# Reading a minibinder's interface, side chain by side chain

The surface this minibinder covers is mostly helical, with hydrophobic side chains set among charged ones and a patch of strands and loops alongside. It belongs to a polysaccharide biosynthesis domain-containing protein from Rhabditida. Every structure and outcome here is a prediction model's assessment, with nothing measured in a lab.

Target sequence, possibly one domain of the protein: MSDIATQFNDAQNYINDPNIEIAWAIKASEYSSVHMNILMSVETTKLKLNKFQDDVYKYFREVFPDMDVFEINEVKLKGENKEKWRQFCEHFKETVDDYNFGTMLRIKADGIYDEANTIITQKVIFLAIEGARNIEGINEKFKEKYKLLYNQNNSDGNA

Starting binder, 64 residues forming three helices and a C-terminal tail: MRERLKILFEKLKDGSLSKSERKFYRKEIIKVLLQYNSAELWELRREFVPEQDKNVSGYGPNFN

The predicted pose of the binder on its target:
């Protein structure tokens, strides 16, 4: 019998069981829909993604003082910053449940989740970047744009 | 759209896939799923996520 958490915990991880990978993809897509609904519904400068958001943000800007959180540089994330991000995530290993589980992250903060604007990354990286987008007022600035884009995607009759 | 998704799921289950083929099909699956509304995603969850009474699986896969 395999434990789902055990199957997911591997430093060089990709899911070896395609049924678990399919289940993950469906759930990740649900979570992305929930995330956008929350961003459109609340004052995002007051939104807490986890109970440690102030600590995550403080440490994020200590480690990455000048990183642009509006648009993610995927090349740097997977390249020159990969080890720095790995150490960042390990800092929260005992604090954030499932700290290294994969989740979807928007590349640009002025868009919604779609093929061109979505990467897969670790939960703590998601919390750091989206937390910074909330605290720094970026998500609030683009809230009305999200509503327009979301309604277009869910309204097939507008054309 | 539901039919294309089922084809992609079957492609992903092919045990002979290379890493880049699995990555390709994962991206294609996510591309399709991102077009679904919440009700459709809920139905997919019921159909394709293992049935367990009150089961709530955790977050996504571990990339560490």
């Amino acid at each position: 019998m395999s434990d789902i958490a055990t199957q997911f915990n591997d430093a060089q991880n990709y899911i070896n069981d395609p049924n678990i990978e399919i289940a993950w993809a469906i759930k990740a897509s649900e979570y992305s829909s929930v995330h956008m609904n929350i961003l459109m519904s609340v004052e995002t400068t007051k939104l807490k993604l986890n109970k440690f958001q102030d600590d995550v943000y403080k440490y994020f800007r200590e480690v990455f003082p000048d990183m642009d959180v509006f648009e993610i540089n995927e090349v740097k994330l997977k390249g020159e910053n990969k080890e720095k991000w790995r150490q960042f995530c390990e800092h929260f290993k005992e604090t954030v449940d499932d700290y290294n589980f994969g989740t979807m992250l928007r590349i640009k903060a002025d868009g919604i989740y779609d093929e061109a604007n979505t990467i897969i990354t670790q939960k703590v990286i998601f919390l750091a970047i989206e937390g910074a987008r909330n605290i720094e007022g970026i998500n609030e600035k683009f809230k009305e744009k999200y509503k327009l884009l979301y309604n277009q995607n869910n309204s097939d009759g507008n054309a | 759209m539901r039919e294309r998704l089922k084809i992609l799921f079957e492609k992903l289950k092919d045990g002979s896939l290379s890493k880049s083929e699995r990555k390709f099909y994962r991206k294609e699956i996510i591309k399709v799923l991102l077009q679904y509304n919440s009700a459709e995603l809920w139905e997919l969850r019921r159909e394709f996520v293992p049935e367990q009474d009150k089961n709530v699986s955790g977050y996504g896969p571990n990339f560490n």

Each variant is made from the template, the best binder so far, and compared with it. Mutations always refer to the binder.

## The end of the tail

What happens when G58V and P61L put branched hydrophobic side chains in the tail? The variant ranks about the same, and the template stays. Binder Gly58 only grazes the target's Lys27 and Tyr31, whereas valine rests on its Trp24. Binder Pro61 touches target Ile15 and Trp24 and makes a backbone hydrogen bond with Gly102; leucine instead meets target His35 and Phe126. The tail seems to trade one arrangement for a comparable one.

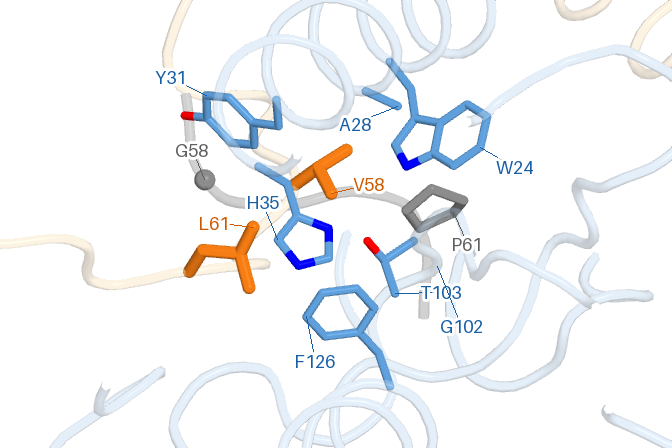
G58V and P61L near target Trp24, His35 and Phe126, with old side chains gray, new ones orange and target residues blue. These views use one predicted model apiece and draw its polar contacts as dashes; some don't hold up in repeat predictions, and the text doesn't count them.

How do N62I and F63N, nearer the tip, affect the design? Predicted affinity holds steady, and neither is kept. Binder Asn62 lies against target Asn100, and binder Phe63 against target Gly102 and Ile120. Neither replacement finds a lasting partner, which suggests that those contacts contribute little.

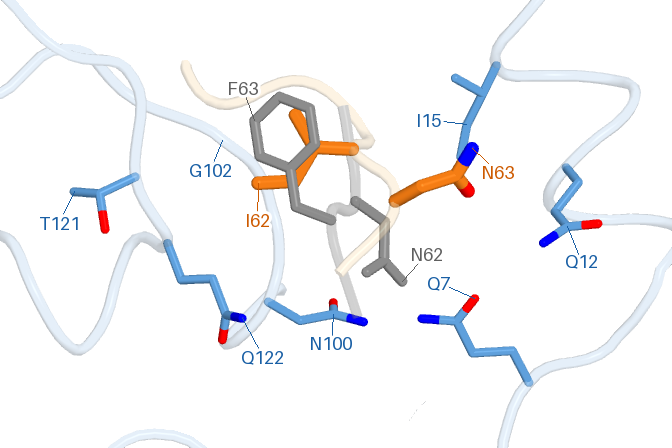
N62I and F63N, shown with the target's Asn100, Gly102 and Gln122.

## The helical face

What follows from K13R in the first helix together with L34K in the second? The result is a large predicted loss. In the template, Lys13 touches the target's Pro18 and Ile22, while Leu34 sits against the target's Tyr113 and Asp114. The variant cannot be placed reliably, so its contacts are unknown. Putting a charge in place of a packed leucine is the more drastic change, but the pairing leaves the blame unsettled.

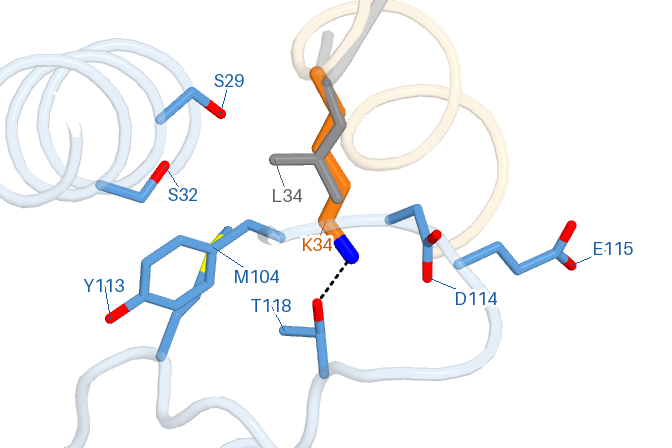
L34K among target residues Met104, Tyr113, Asp114 and Glu115.

Suppose R22L and R45L replace arginines in the second and third helices: how does the variant fare? It ranks far worse. The template's Arg22 forms a salt bridge with target Glu21, and its Arg45 forms another with target Glu30, despite the like charge of target Lys27 nearby. Leucine can make neither bridge, and the model finds no convincing way to dock the variant. Lost charge pairing at either site is a plausible cause.

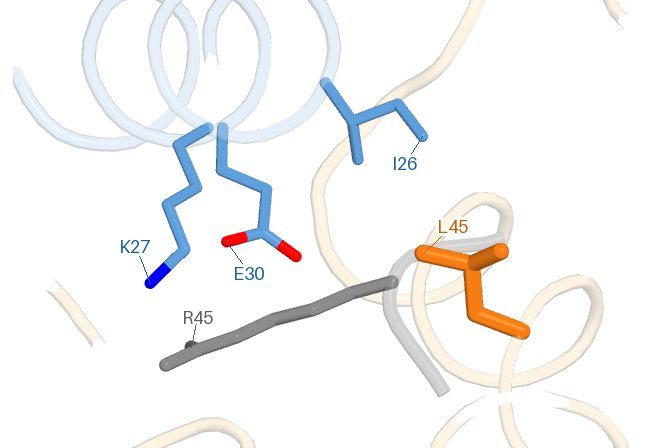
R45L overlaid on the template's pose, beside target Ile26, Lys27 and Glu30.

What does L33H do alone in the second helix? By the model, this variant is far less likely to bind. Binder Leu33 nestles against the target's Ala25 and Ile26, a nonpolar patch with little to offer histidine's ring nitrogens. No dependable complex emerges, and a mismatch in polarity or shape probably explains why.

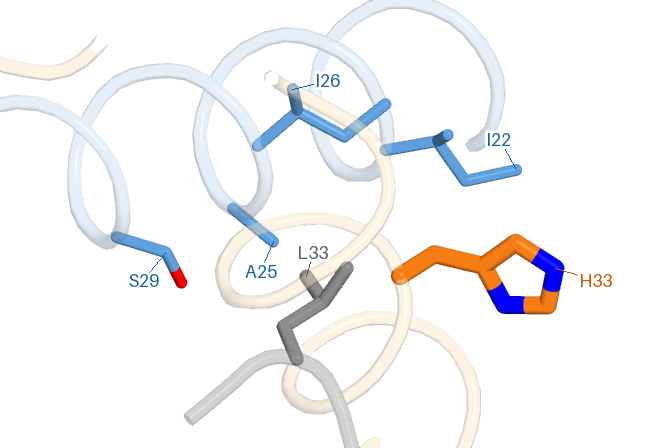
L33H overlaid on the template's pose, facing target Ala25, Ile26 and Ser29.

## Along the tail

How much changes when Y59F removes a hydroxyl from the tail? The ranking hardly moves, and tyrosine stays. Binder Tyr59 lies among the target's Tyr31, Asp98, Phe101 and Lys123, while phenylalanine merely brushes its Ile20. The contacts do not explain why giving up so much packing costs so little.

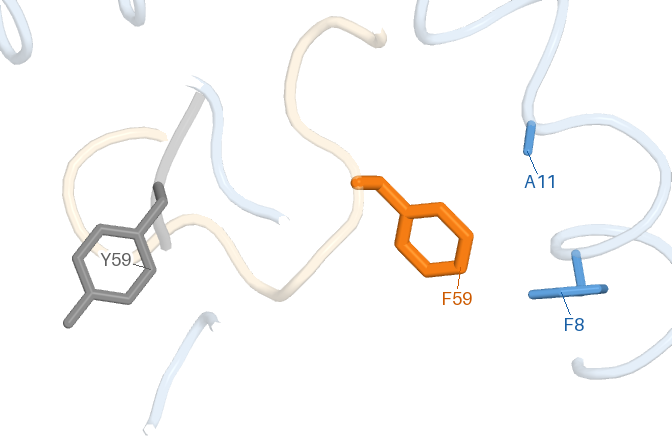
Y59F in the variant's pose, with target Phe8 and Ala11.

What comes of adding aromatic rings to the tail through P61F and N62Y? There is no clear predicted gain or loss, so the template stands. The binder shifts on the target: its Phe61 meets target Tyr31 in place of proline's partners, its Tyr62 has no stable contact, and its Tyr59 leaves target Lys123. Again, this stretch appears to have several comparable arrangements.

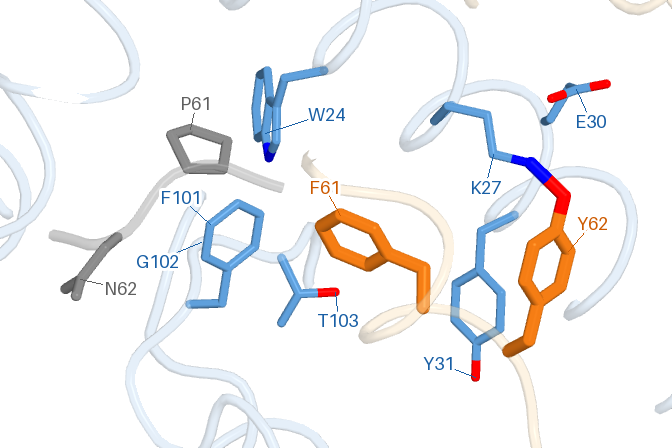
P61F and P61's neighbouring mutation N62Y in the variant's pose, near target Trp24, Tyr31 and Phe101.

Does the negative charge introduced by N62D make a difference? The variant is predicted to bind about as well and is not carried forward. Aspartate gives up asparagine's contact with target Asn100 and settles nowhere else. Together with the isoleucine and tyrosine results, this marks binder position 62 as apparently tolerant.

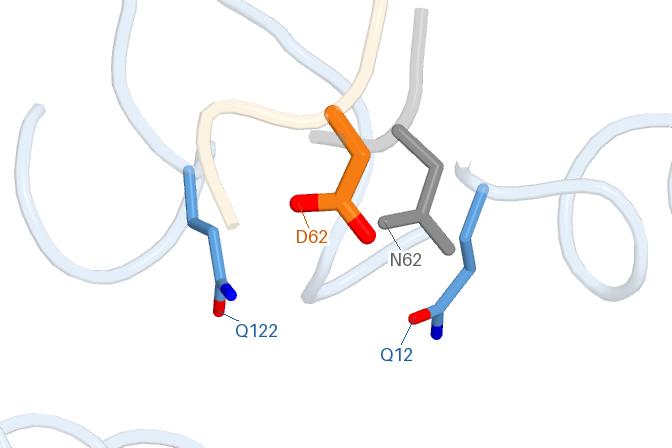
N62D in the variant's pose, with target Gln12 and Gln122.

What is the effect of D53Y, earlier in the tail? Predicted affinity increases, and this variant becomes the template. Binder Asp53 has no consistent partner, whereas tyrosine lies against the target's Asp17, Asn19 and Ile20 and hydrogen-bonds to Asp17. A neutral ring with a hydroxyl probably suits this acidic edge because it can both cover surface and donate a hydrogen bond.

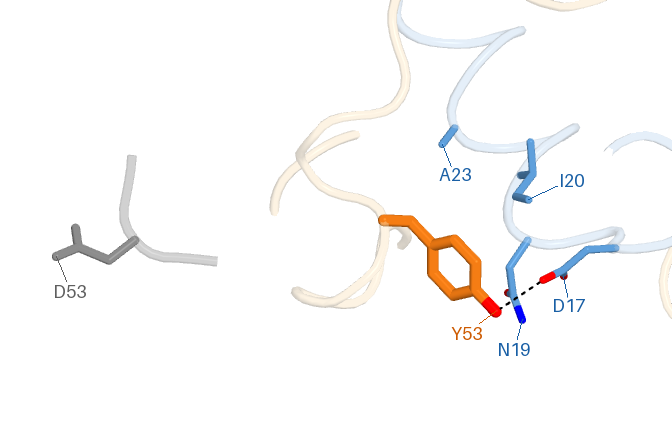
D53Y in the variant's pose, beside target Asp17, Asn19 and Ile20.

## Where helix meets helix

How does the design respond to M1F at the N-terminus and L12M in the first helix? It ranks worse. Binder position 1 makes no lasting contact in either form. Binder Leu12 fits against target Pro18, Glu21 and Ile22, but methionine retains only Ile22. Reduced packing is the likelier cause, though L12M is not tested alone.

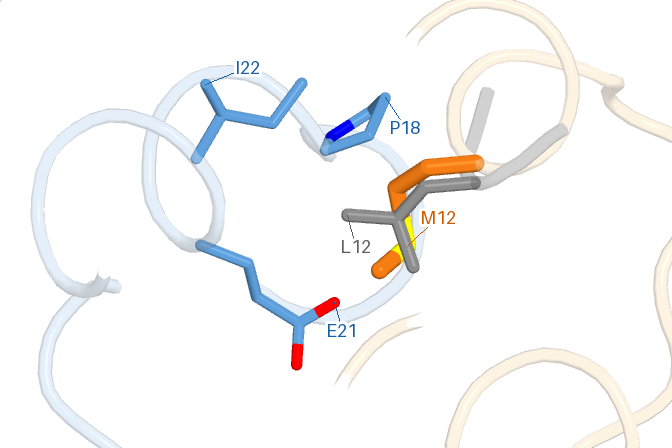
L12M next to the target's Pro18, Glu21 and Ile22.

What if L12Y is combined with the charge reversal R22E? Predicted affinity decreases sharply. In the template, Arg22 pairs with target Glu21 and hydrogen-bonds to the backbone of target Ile15. Glutamate would face a like charge, and tyrosine may crowd the site that binder Leu12 fills. Both explanations remain inferences, since the variant's position on the target is uncertain.

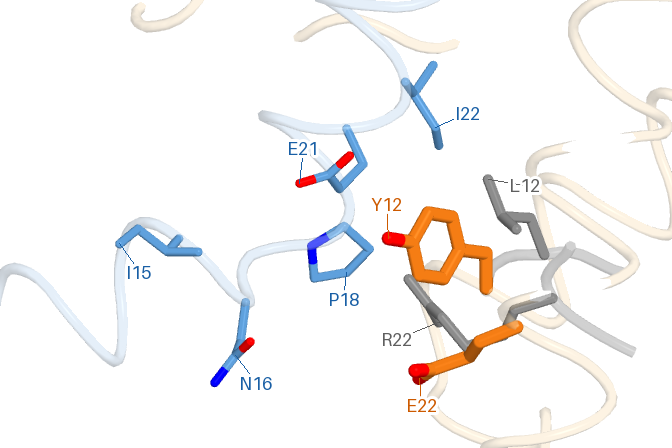
L12Y and R22E, shown with target Ile15, Pro18, Glu21 and Ile22.

Where do L33V in the second helix and P50N in the tail leave the design? It is predicted to bind far worse, with no trustworthy placement. Binder Pro50 only skims target Asn19, though its rigidity could help direct the tail. Valine is nonpolar but may be too short to reach target Ala25 and Ile26, and it favors helices less than leucine does. Read alongside L33H, this suggests that leucine's shape matters, without clearing P50N.

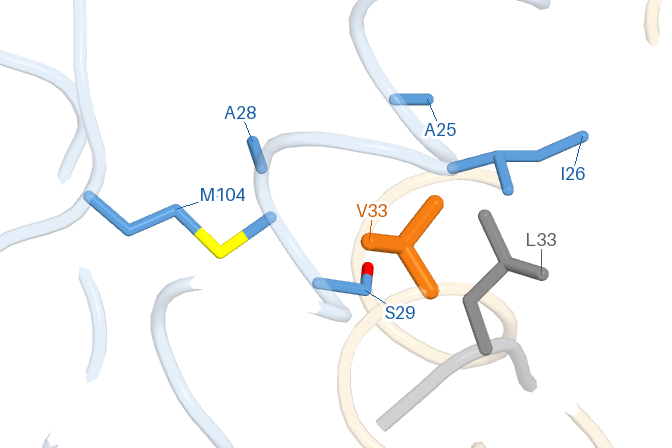
L33V overlaid on the template's pose, near target Ala25, Ile26 and Met104.

What do S38L and R45W bring to the third helix? They give a predicted gain, and both enter the template. Binder Ser38 hydrogen-bonds to target Ser33; leucine instead presses against that serine and target Glu30. At binder position 45, tryptophan gives up the salt bridge to Glu30 and lies across the target's Ala23, Ile26 and Lys27. Added packing may outweigh the lost polar interactions, but neither mutation can take the credit alone.

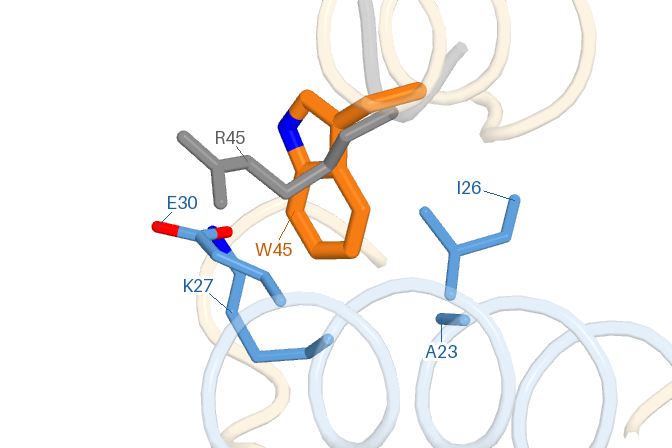
R45W alongside target Ala23, Ile26, Lys27 and Glu30.

## The tail beside the target's Asp17

How does exchanging one aromatic ring for another, Y53W, turn out? It brings a large predicted loss. Tryptophan still touches the target's Asn19 and Ile20, but lacks tyrosine's packing and hydrogen bond with Asp17. As this is the only mutation, it suggests that the site depends on tyrosine's particular shape and hydroxyl placement.

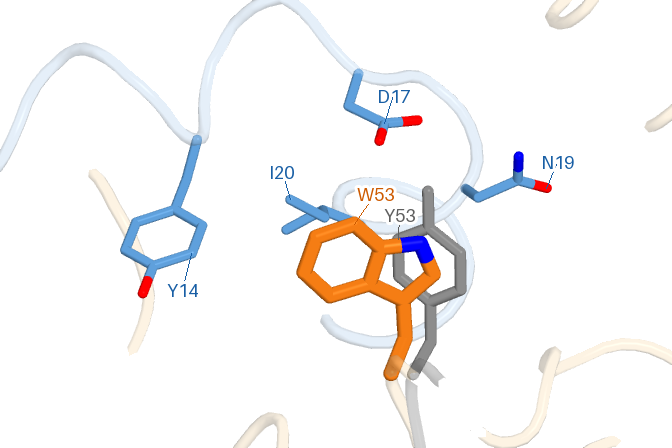
Y53W with the target's Tyr14, Asp17, Asn19 and Ile20.

And what of Y53K, paired with G58M farther along the tail? This variant ranks far below the template. Lysine forms a salt bridge with target Asp17 but loses the ring's packing. The backbone of binder Gly58 hydrogen-bonds to target Trp24 and Tyr31 in this template, whereas methionine scarcely reaches target Phe101. Binder Tyr59 also leaves target Thr103, while binder Phe63 gains target Thr121. The earlier tolerance of valine at position 58 points toward Y53K as the cause, although that was in a different template.

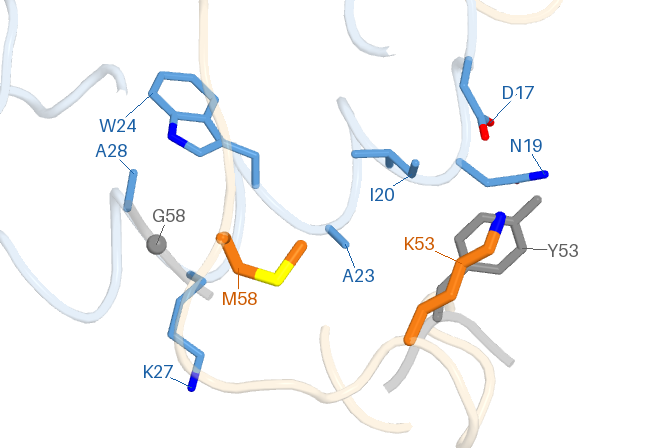
Y53K and G58M near target Asp17, Asn19, Ile20 and Trp24.

## The third helix and the target's Glu30

What does L38H do near the start of the third helix? Predicted affinity decreases. Histidine touches target Glu30 and adds a hydrogen bond to it, but loses leucine's contact with target Ser33. Elsewhere, binder Phe9 gains target Ile26, and binder Asn64 both touches target Ile120 and hydrogen-bonds to its backbone. These additions do not compensate, perhaps because leucine fits its site more closely than a polar ring can.

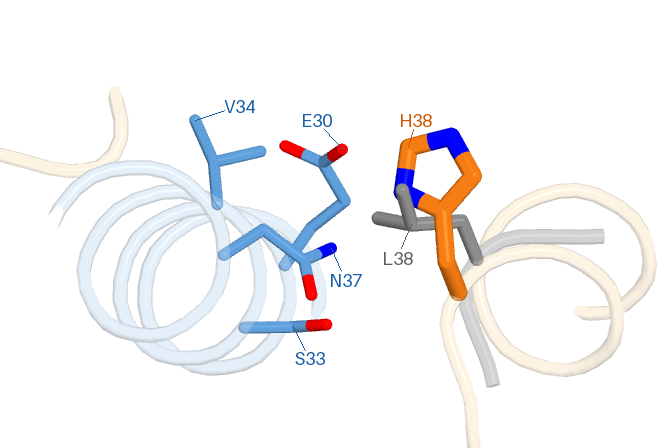
L38H beside target Glu30, Ser33, Val34 and Asn37.

How does the design fare with Y36F, in the loop before the third helix, and the reversion W45R? It is predicted to bind better and becomes the template. Binder position 36 has no steady partner with either ring. Arginine trades tryptophan's packing for contact and a salt bridge with target Glu30, though it again sits near target Lys27, and binder Arg22 gains contact with target Asn16. The restored bridge may be responsible, which would point to S38L as the source of the earlier gain, but an indirect effect of Y36F remains possible.

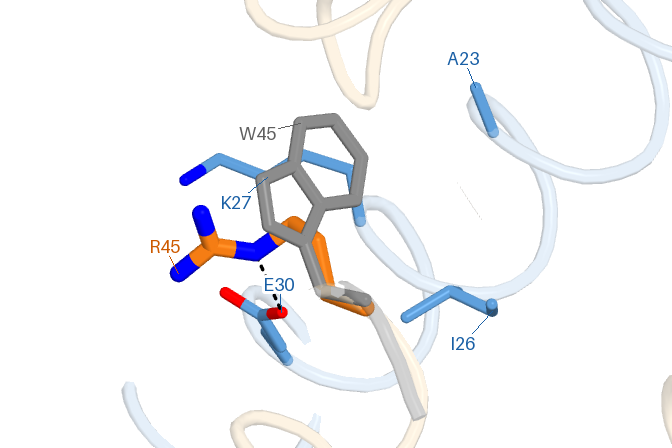
W45R among the target's Ala23, Ile26, Lys27 and Glu30.

What results from the larger side chains of L38Y in the third helix and G60W in the tail? The model rates this variant less likely to bind. Tyrosine keeps leucine's current partners, target Glu30 and Val34, and adds Ser33. Tryptophan preserves glycine's backbone hydrogen bond with target Gly102 and reaches target Trp24, while binder Pro61 and Phe63 gain packing too. However, the binder's Arg22, Arg26 and Ile30 lose contact with target Asn16, Trp24 and Ile120, respectively. The extra bulk may be easing the second helix off its site.

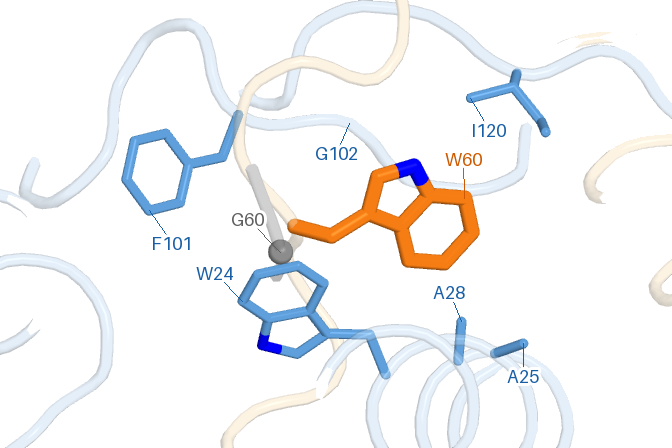
G60W near target Trp24, Phe101, Gly102 and Ile120.

What is the outcome of L38K in the third helix with N62S in the tail? The variant ranks far worse. Lysine makes no salt bridge with target Glu30; it abandons leucine's packing there and on Val34, only grazing target Ser33 and Asn37. Serine loses asparagine's faint contacts. Binder Leu34 gains target Met104, but the binder's Arg22, Ile30 and Gly58 lose their respective links to target Asn16, Ile120 and Trp24. Given the tolerance seen at position 62, L38K is the likelier cause.

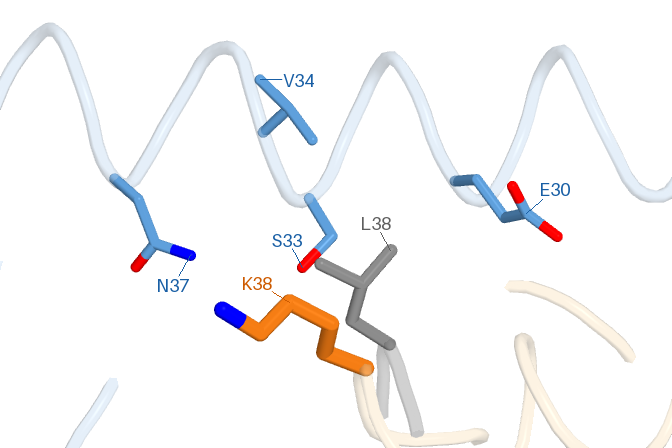
L38K with target Glu30, Ser33, Val34 and Asn37.

## The whole interface

The best design overall carries Y36F, S38L and D53Y. It ranks far better than the starting binder, and its interface is predicted with confidence.

Its sequence: MRERLKILFEKLKDGSLSKSERKFYRKEIIKVLLQFNLAELWELRREFVPEQYKNVSGYGPNFN

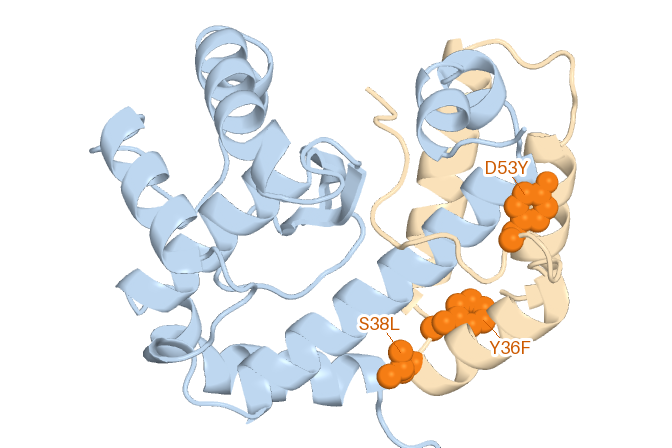
The final complex, with the target pale blue, the binder pale orange and the side chains from Y36F, S38L and D53Y as orange spheres.

The predictions favor a hydrophobic binder face along the target's helix. Leu33 on target Ala25 and Ile26 has the most direct support. The binder's Leu12, near target Ile22, and Leu34, near target Tyr113, also appear to suit their sites, though the evidence comes from paired mutations. At binder position 38, leucine is preferred against target Glu30 and Val34.

Around that face, the model favors arginines at binder positions 22 and 45, opposite target Glu21 and Glu30, again on evidence from paired changes. In the tail it favors tyrosine at position 53, combining ring packing with a hydrogen bond to target Asp17. Binder positions 59 and 61 to 63 accept the substitutions tried in the starting design, without a predicted gain.

By these predictions, a binder should avoid charged or polar replacements for its packed leucines, an acidic residue facing target Glu21, and added bulk that wins tail contacts at the expense of the second helix.